A nanobody against a bacterial DUF433 domain-containing protein

The site on this DUF433 domain-containing protein posed a problem of mixed chemistry. Its helices and loops placed methionines and other nonpolar residues among both acidic and basic side chains, so a binder had to cover greasy surface while giving nearby charges suitable partners. All structures here were computed, and every outcome reflects a prediction about the interface, not a measured affinity.

Target sequence: MQFARITTNPQKMGGVPCIRSLRIPVTTVFGMFADGMRDQEILQALPDLEAEDIQEVLQYVATTLRVNSEAQGLKEVVQQTVKETMNNVLKKEKITFLNL

Starting nanobody: QVQLQESGGGLVQTGGSLRLSCKASGRTSDILAVAWSRQAPGKQREFVASIRWEDSSTYYSGSVKGRFTVSRDNAKETVYLQMNDLKPEDSAVYYCAAYLFASDDSSDGRGKYWGRGTQVTVSS

Here is the predicted structure of the unmutated complex.
């Protein structure tokens, strides 16, 4: 799946996925949702964002979680504790490739 | 990294006031915004209020608008939540979080950082 509004450059910004040419990480926006902010409140707090950016962040996170879940399903390690750990990472901390 | 420490919670009667503090330390120049959220037992976490770092613009949830005020002391790198006219439904653990820009020297990415929270209990 192609994400036109999400950029990843290993040589910039620590290589984290960011929104367009802004220095705003995907994880920053997703963390705002995890704190109970709605899309309208996020747009007010970060006015450089557009509604389409927020929708694409949600798609990007959902796709990343699905790909990681499918890889783990191939190794018989599909447990409720794994899903709970991924949910905790999304709520509290930055996402790393090794923790997905 | 940015670290946050909440303080100022306690027990207060309905109609009373409290002021919460959120002291930020570390690389605070990367902050986009600081927000307060709260969670009562058995409920989902909910947004309370936020302040944008660039221009100190503030935003409030409908349930607290007119009663709560968020503000910032740049010299102390501290964000305050002034809570007036408190009601029993305001009882919760209150958390502050920082939302950050990405930086070129970030080794672990950027996102929000949480403290342990501070308990606010409003008695009838």
């Amino acid at each position: 799946m192609q994400f036109a509004r999400i950029t990843t450059n290993p040589q910039k910004m620590g290589g984290v996925p960011c929104i367009r040419s802004l220095r705003i990480p995907v994880t920053t926006v997703f963390g705002m949702f995890a704190d109970g902010m709605r899309d309208q409140e996020i747009l007010q707090a970060l006015p450089d964002l557009e509604a389409e950016d927020i929708q694409e962040v949600l798609q990007y996170v959902a796709t990343t979680l699905r790909v990681n879940s499918e890889a783990q399903g191939l190794k018989e390690v599909v447990q409720q504790t794994v899903k709970e750990t991924m949910n905790n990472v999304l709520k509290k901390e930055k996402i790393t490739f090794l923790n997905l | 990294q940015v670290q946050l420490q909440e303080s100022g919670g306690g027990l207060v009667q309905t109609g009373g006031s409290l002021r919460l503090s959120c002291k930020a330390s570390g690389r605070t120049s990367d902050i986009l915004a600081v927000a307060w959220s709260r969670q009562a037992p058995g409920k989902q976490r909910e947004f309370v209020a936020s302040i944008r770092w660039e221009d100190s613009s503030t935003y409030y949830s409908g349930s607290v608008k007119g009663r709560f005020t968020v503000s910032r002391d740049n010299a102390k790198e501290t964000v305050y939540l002034q809570m007036n006219d408190l009601k029993p439904e305001d009882s919760a653990v209150y958390y502050c979080a920082a939302y950050l820009f990405a930086s070129d020297d970030s080794s672990d990415g950027r996102g929000k950082y949480w403290g342990r929270g501070t308990q606010v209990t409003v008695s009838s």

Residues are numbered sequentially along each chain, not by an antibody scheme. The starting nanobody used all three binding loops (CDR1 to CDR3) and part of its framework. Each mutant was built on and compared with the reference, the best design up to that point.

Mutant 1. With tryptophan in place of Tyr59 in CDR2 and arginine in place of Lys112 in CDR3, the nanobody scored above the reference and replaced it. Arg112 kept the salt bridge to target Asp35 and added a hydrogen bond to the backbone of target Gly31, plausibly because its branched tip offered more donors. Trp59 still lay against target Gln44 but lost the tyrosine's backbone hydrogen bond there. Neither swap could be credited alone.

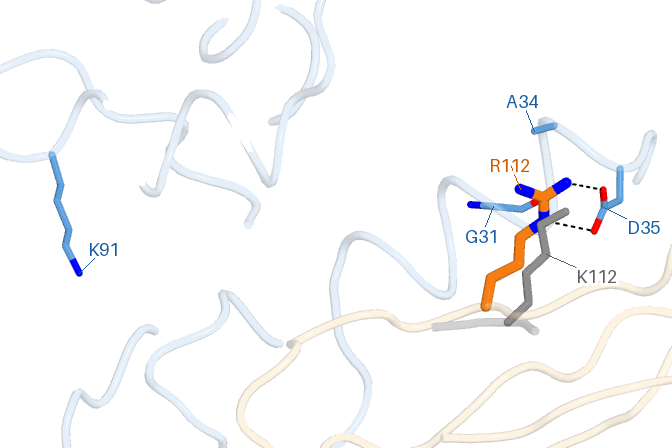
Arginine (new side chain, orange) in place of Lys112 (old side chain, gray), with target Gly31, Ala34, Asp35 and Lys91 in blue. Here and below, any dashes link polar atoms that lie close in one sampled model; some don't hold up in repeat predictions, and the text doesn't count them.

Mutant 2. Serine in place of Asp104 in CDR3 was predicted to be neutral and was not kept. The aspartate had formed a salt bridge with target Arg23, which serine only grazed. This ion pair therefore appeared dispensable.

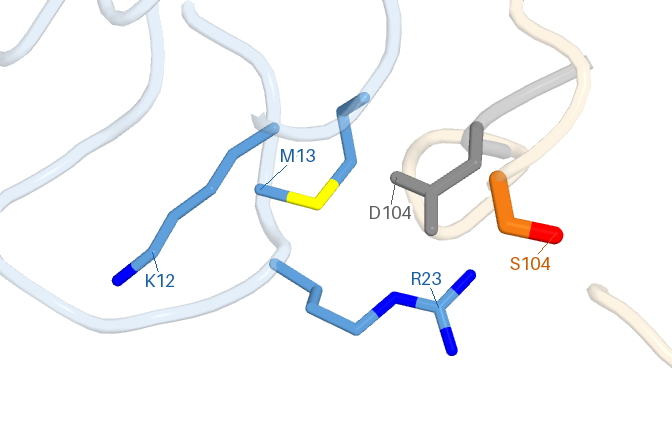
Serine in place of Asp104, with target Lys12, Met13 and Arg23.

Mutant 3. Aspartate in place of Ser29 in CDR1 was predicted to be harmless, and the reference stood. Neither residue made lasting contact with the target, so the added charge presumably had little to act on.

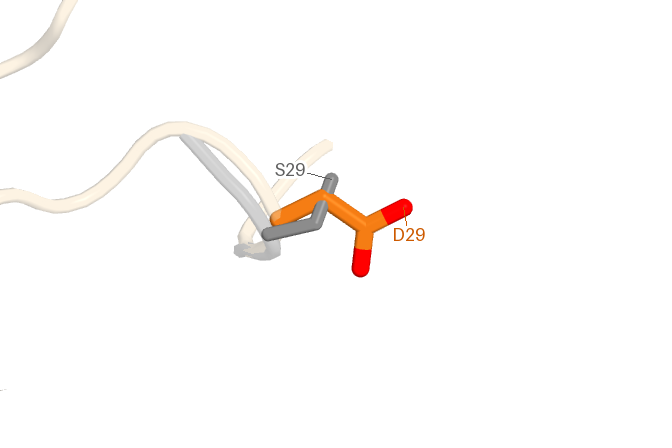
Aspartate in place of Ser29, with the old binder overlaid on the new pose and no target residue near enough to draw.

Mutant 4. Lysine in place of Arg52 in CDR2 had a negative predicted effect and was discarded. Both side chains were positive and both rested on target Pro47. The contacts did not explain the loss, although arginine's flat guanidinium group may have covered the proline ring better.

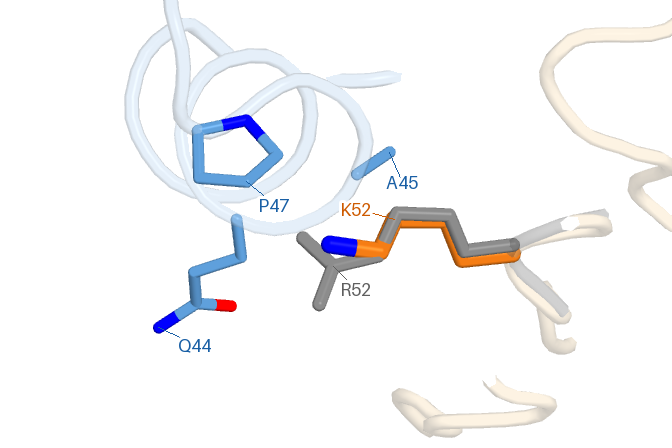
Lysine in place of Arg52, with target Gln44, Ala45 and Pro47.

Mutant 5. Two CDR3 swaps, phenylalanine in place of Leu100 and proline in place of Gly109, together scored level with the reference and were dropped. Position 100 bonded to target Thr28 through its backbone with either side chain. Pro109 lost the glycine's backbone hydrogen bond to target Thr27, while binder Asp30 gained a salt bridge to target Arg23. These changes may have offset each other.

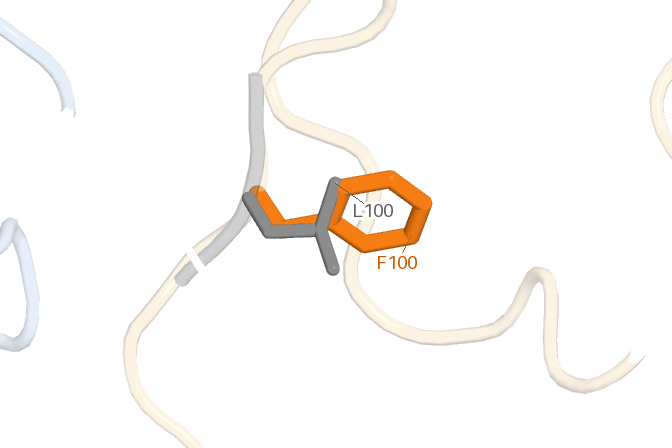
Phenylalanine in place of Leu100, with no target residue near enough to draw.

Mutant 6. Arginine in place of Glu54 in CDR2 was predicted to be beneficial, and this mutant became the reference. Neither residue touched the target steadily, though binder Trp59 gained a hydrogen bond to target Glu41. Reversing the charge may have suited the site's acidic residues at a distance, but no direct contact established this.

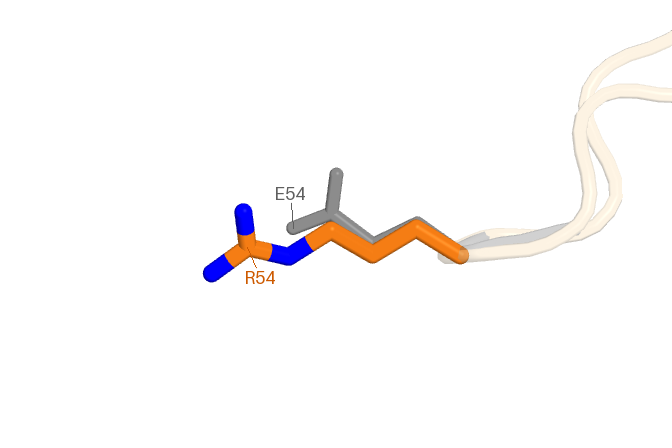
Arginine in place of Glu54, with the old binder overlaid on the new pose and no target residue in drawing range.

Mutant 7. Lysine in place of Arg52, now on the updated reference, was predicted to be strongly deleterious and was rejected. Here the arginine had both leaned on target Pro47 and donated a hydrogen bond to the backbone of target Gln44. Lysine kept only the proline contact, and the bond from binder Trp59 to target Glu41 also disappeared. Both lysine mutants suggested that arginine's shape and reach mattered beyond its charge.

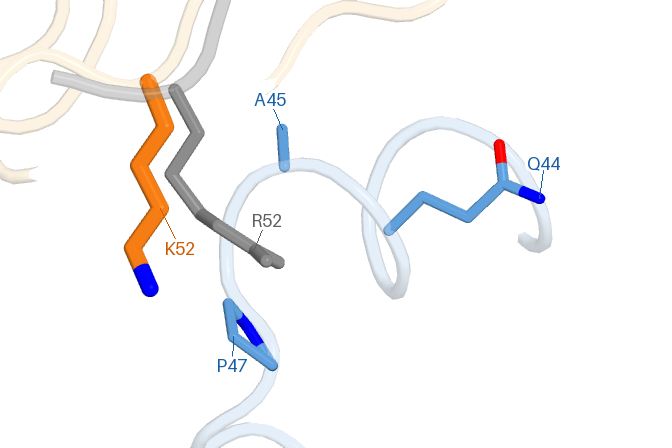
Lysine in place of Arg52, beside target Gln44, Ala45 and Pro47.

Mutant 8. Valine in place of Phe101 in CDR3 scored above the reference and was carried forward. Valine lay against target Arg23 as the ring had, and binder Arg112 gained contact with target Thr28. The smaller side chain may have let the loop settle more comfortably.

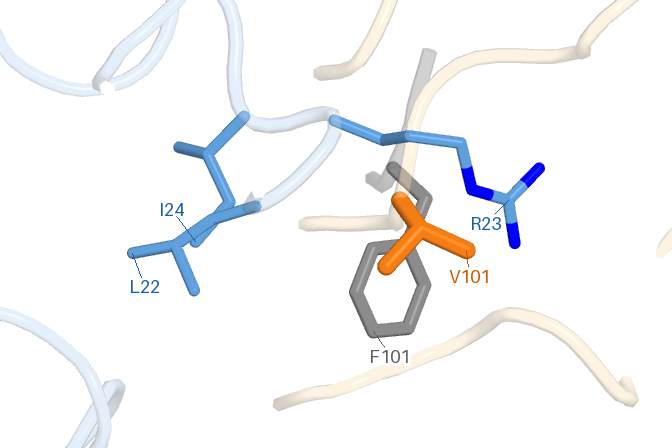
Valine in place of Phe101, with target Leu22, Arg23 and Ile24.

Mutant 9. For arginine in place of Val101, the predicted effect was negligible, so valine stayed. Arginine formed a salt bridge with target Asp48 and a hydrogen bond to the backbone of target Leu22, but brought its positive charge close to target Arg23. Repulsion may have cancelled the new bonds. Its tolerance also argued against size alone explaining the preference for valine over phenylalanine.

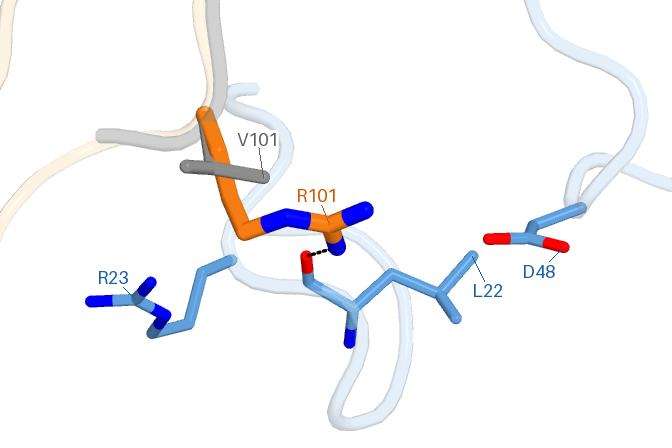
Arginine in place of Val101, with target Leu22, Arg23 and Asp48.

Mutant 10. Alanine in place of Thr58 in CDR2 was predicted to be neutral and was not adopted. Threonine had only brushed target Gln44, and alanine made no lasting contact. A salt bridge that binder Arg54 had by then formed with target Asp48 was also lost, at no evident cost.

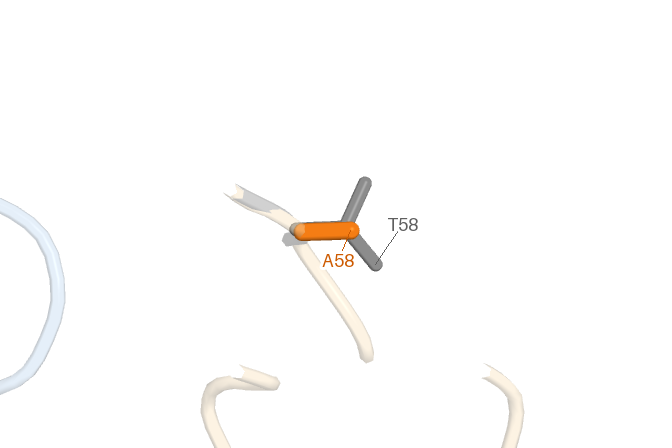
Alanine in place of Thr58, with the old binder overlaid on the new pose and no target residue close enough to show.

Mutant 11. Aspartate in place of Tyr99 in CDR3 scored far below the reference and was discarded. The tyrosine had covered target Thr28, Met32 and Met37 while hydrogen bonding to target Asp35. The mutant could not be placed reliably on the target, so its contacts were unknown. Removing the ring from a nonpolar patch and introducing an acid near Asp35 were both likely causes.

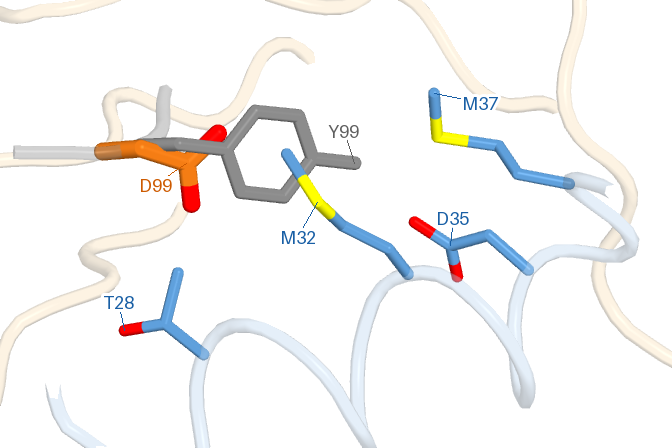
Aspartate in place of Tyr99, with target Thr28, Met32, Asp35 and Met37.

Mutant 12. Serine in place of Leu32 in CDR1 was predicted to be helpful and entered the reference. Leucine had sat against target Ile24 and Leu46, whereas serine only skimmed target Ala45 and Leu46. Binder Val101 shifted from target Arg23 onto Ile24, and binder Ser57 gained a hydrogen bond to target Gln44, although CDR3 lost contacts with target Gly14 and Pro25. Removing bulk apparently let the neighbouring loops repack.

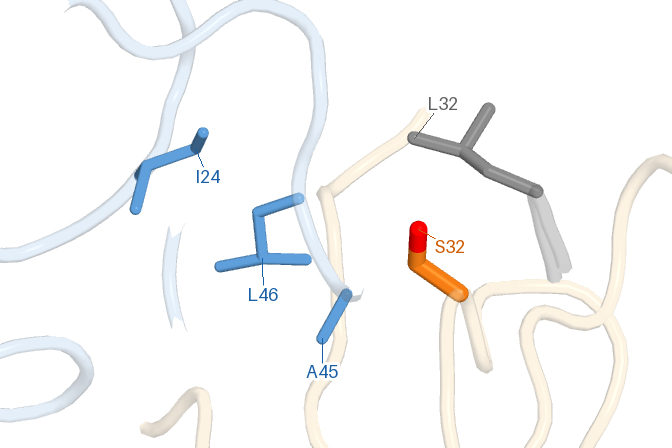
Serine in place of Leu32, with target Ile24, Ala45 and Leu46.

Mutant 13. Tyrosine in place of Trp59, restoring the original CDR2 residue, scored about level with the reference, which was retained. Tyrosine still lay along target Glu41 and Gln44, and hydrogen bonded to target Gln40 instead of Glu41. Either ring seemed to suit this polar helix face.

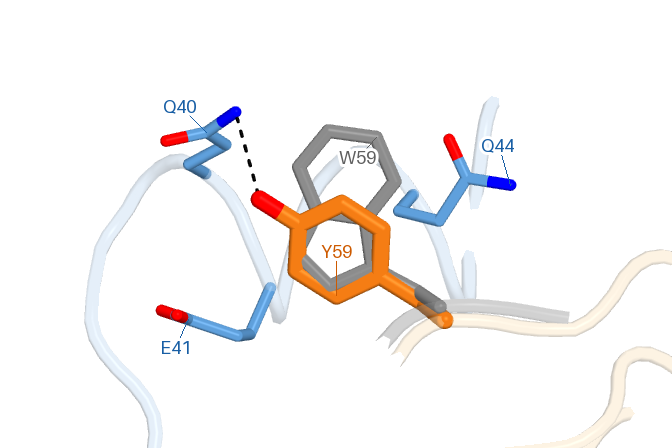
Tyrosine in place of Trp59, with target Gln40, Glu41 and Gln44.

Mutant 14. Asparagine in place of Trp59 was predicted to be harmless, and tryptophan remained. The shorter side chain touched target Gln44 but gave up both the packing and the hydrogen bond at target Glu41. In this background, neither that bond nor an aromatic ring appeared necessary.

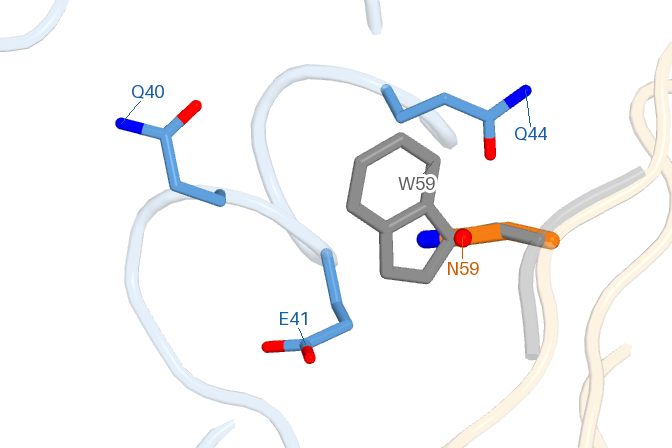
Asparagine in place of Trp59, with target Gln40, Glu41 and Gln44.

Mutant 15. Alanine in place of Ser50 in CDR2 had no clear predicted effect and was set aside. Serine had made only a glancing contact with target Met37, so little was there to lose. Binder Ser32 gained a hydrogen bond to the backbone of target Ala45, while binder Ser57 lost its bond to target Gln44, as it had in the previous two mutants.

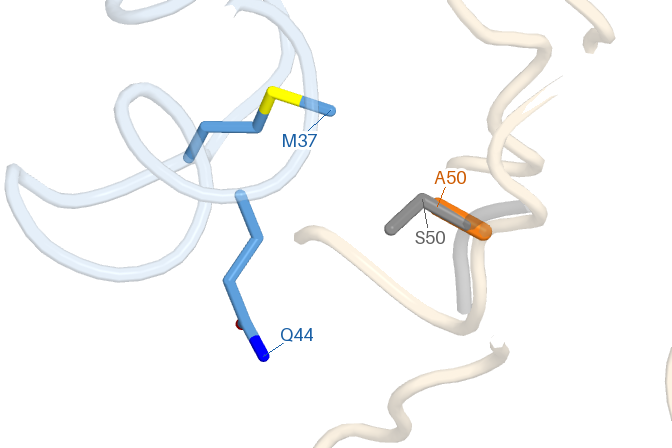
Alanine in place of Ser50, with target Met37 and Gln44.

Mutant 16. Glycine in place of Ser107 and serine in place of Gly111, both in CDR3, were together predicted to be harmful and were not kept. Gly107 preserved the backbone hydrogen bond to target Gly14 but no longer packed against target Met13. Ser111 pressed on target Pro25 and Thr28, while binder Tyr99 lost its contact with Thr28. A looser loop or crowding of the tyrosine could have been responsible, but the swaps were not tested separately.

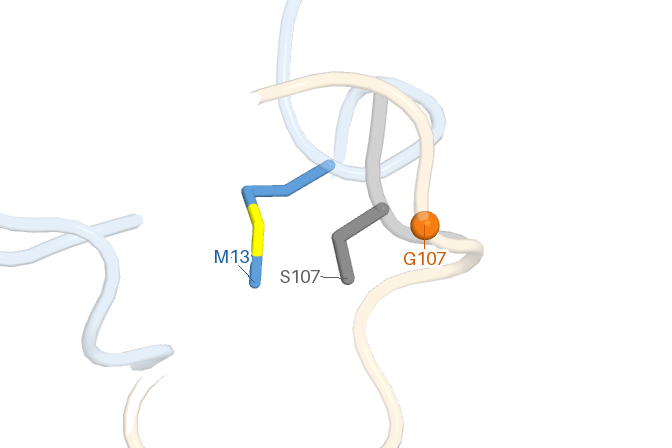
Glycine in place of Ser107, with target Met13.

The best design overall was mutant 12, carrying Ser32, Arg54, Trp59, Val101 and Arg112. It scored far above the starting nanobody, and its interface was predicted with confidence.

Final nanobody: QVQLQESGGGLVQTGGSLRLSCKASGRTSDISAVAWSRQAPGKQREFVASIRWRDSSTWYSGSVKGRFTVSRDNAKETVYLQMNDLKPEDSAVYYCAAYLVASDDSSDGRGRYWGRGTQVTVSS

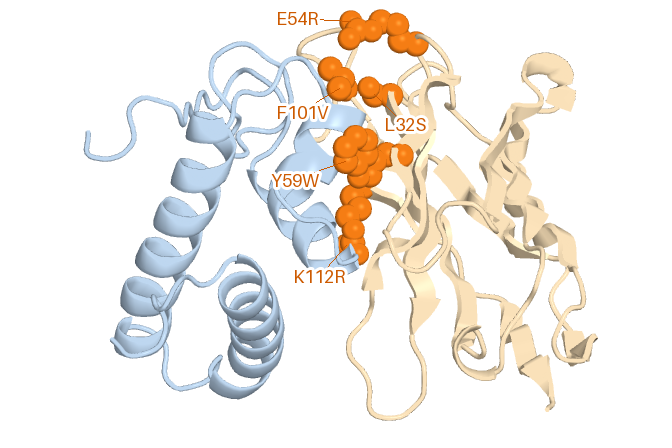
The final complex, with the target in pale blue, the binder in pale orange and the side chains that differ from the start as orange spheres.

Against this target, the predictions favored keeping two binder residues above all: Tyr99, with its ring over target Met32 and Met37 and its hydroxyl on Asp35, and Arg52, against target Pro47 and the Gln44 backbone. In the final model, binder Arg45 and Arg112 also paired with target Asp35, framework Phe47 covered target Met37 and Glu41, and CDR3 formed backbone hydrogen bonds with target Met13 and Gly14. The predictions preferred serine to leucine at binder position 32, valine to phenylalanine at 101 and arginine to glutamate at 54, while positions 29, 50, 58, 59 and 104 tolerated the alternatives tried. They disfavored aspartate at 99, lysine at 52, and the combination of glycine at 107 with serine at 111.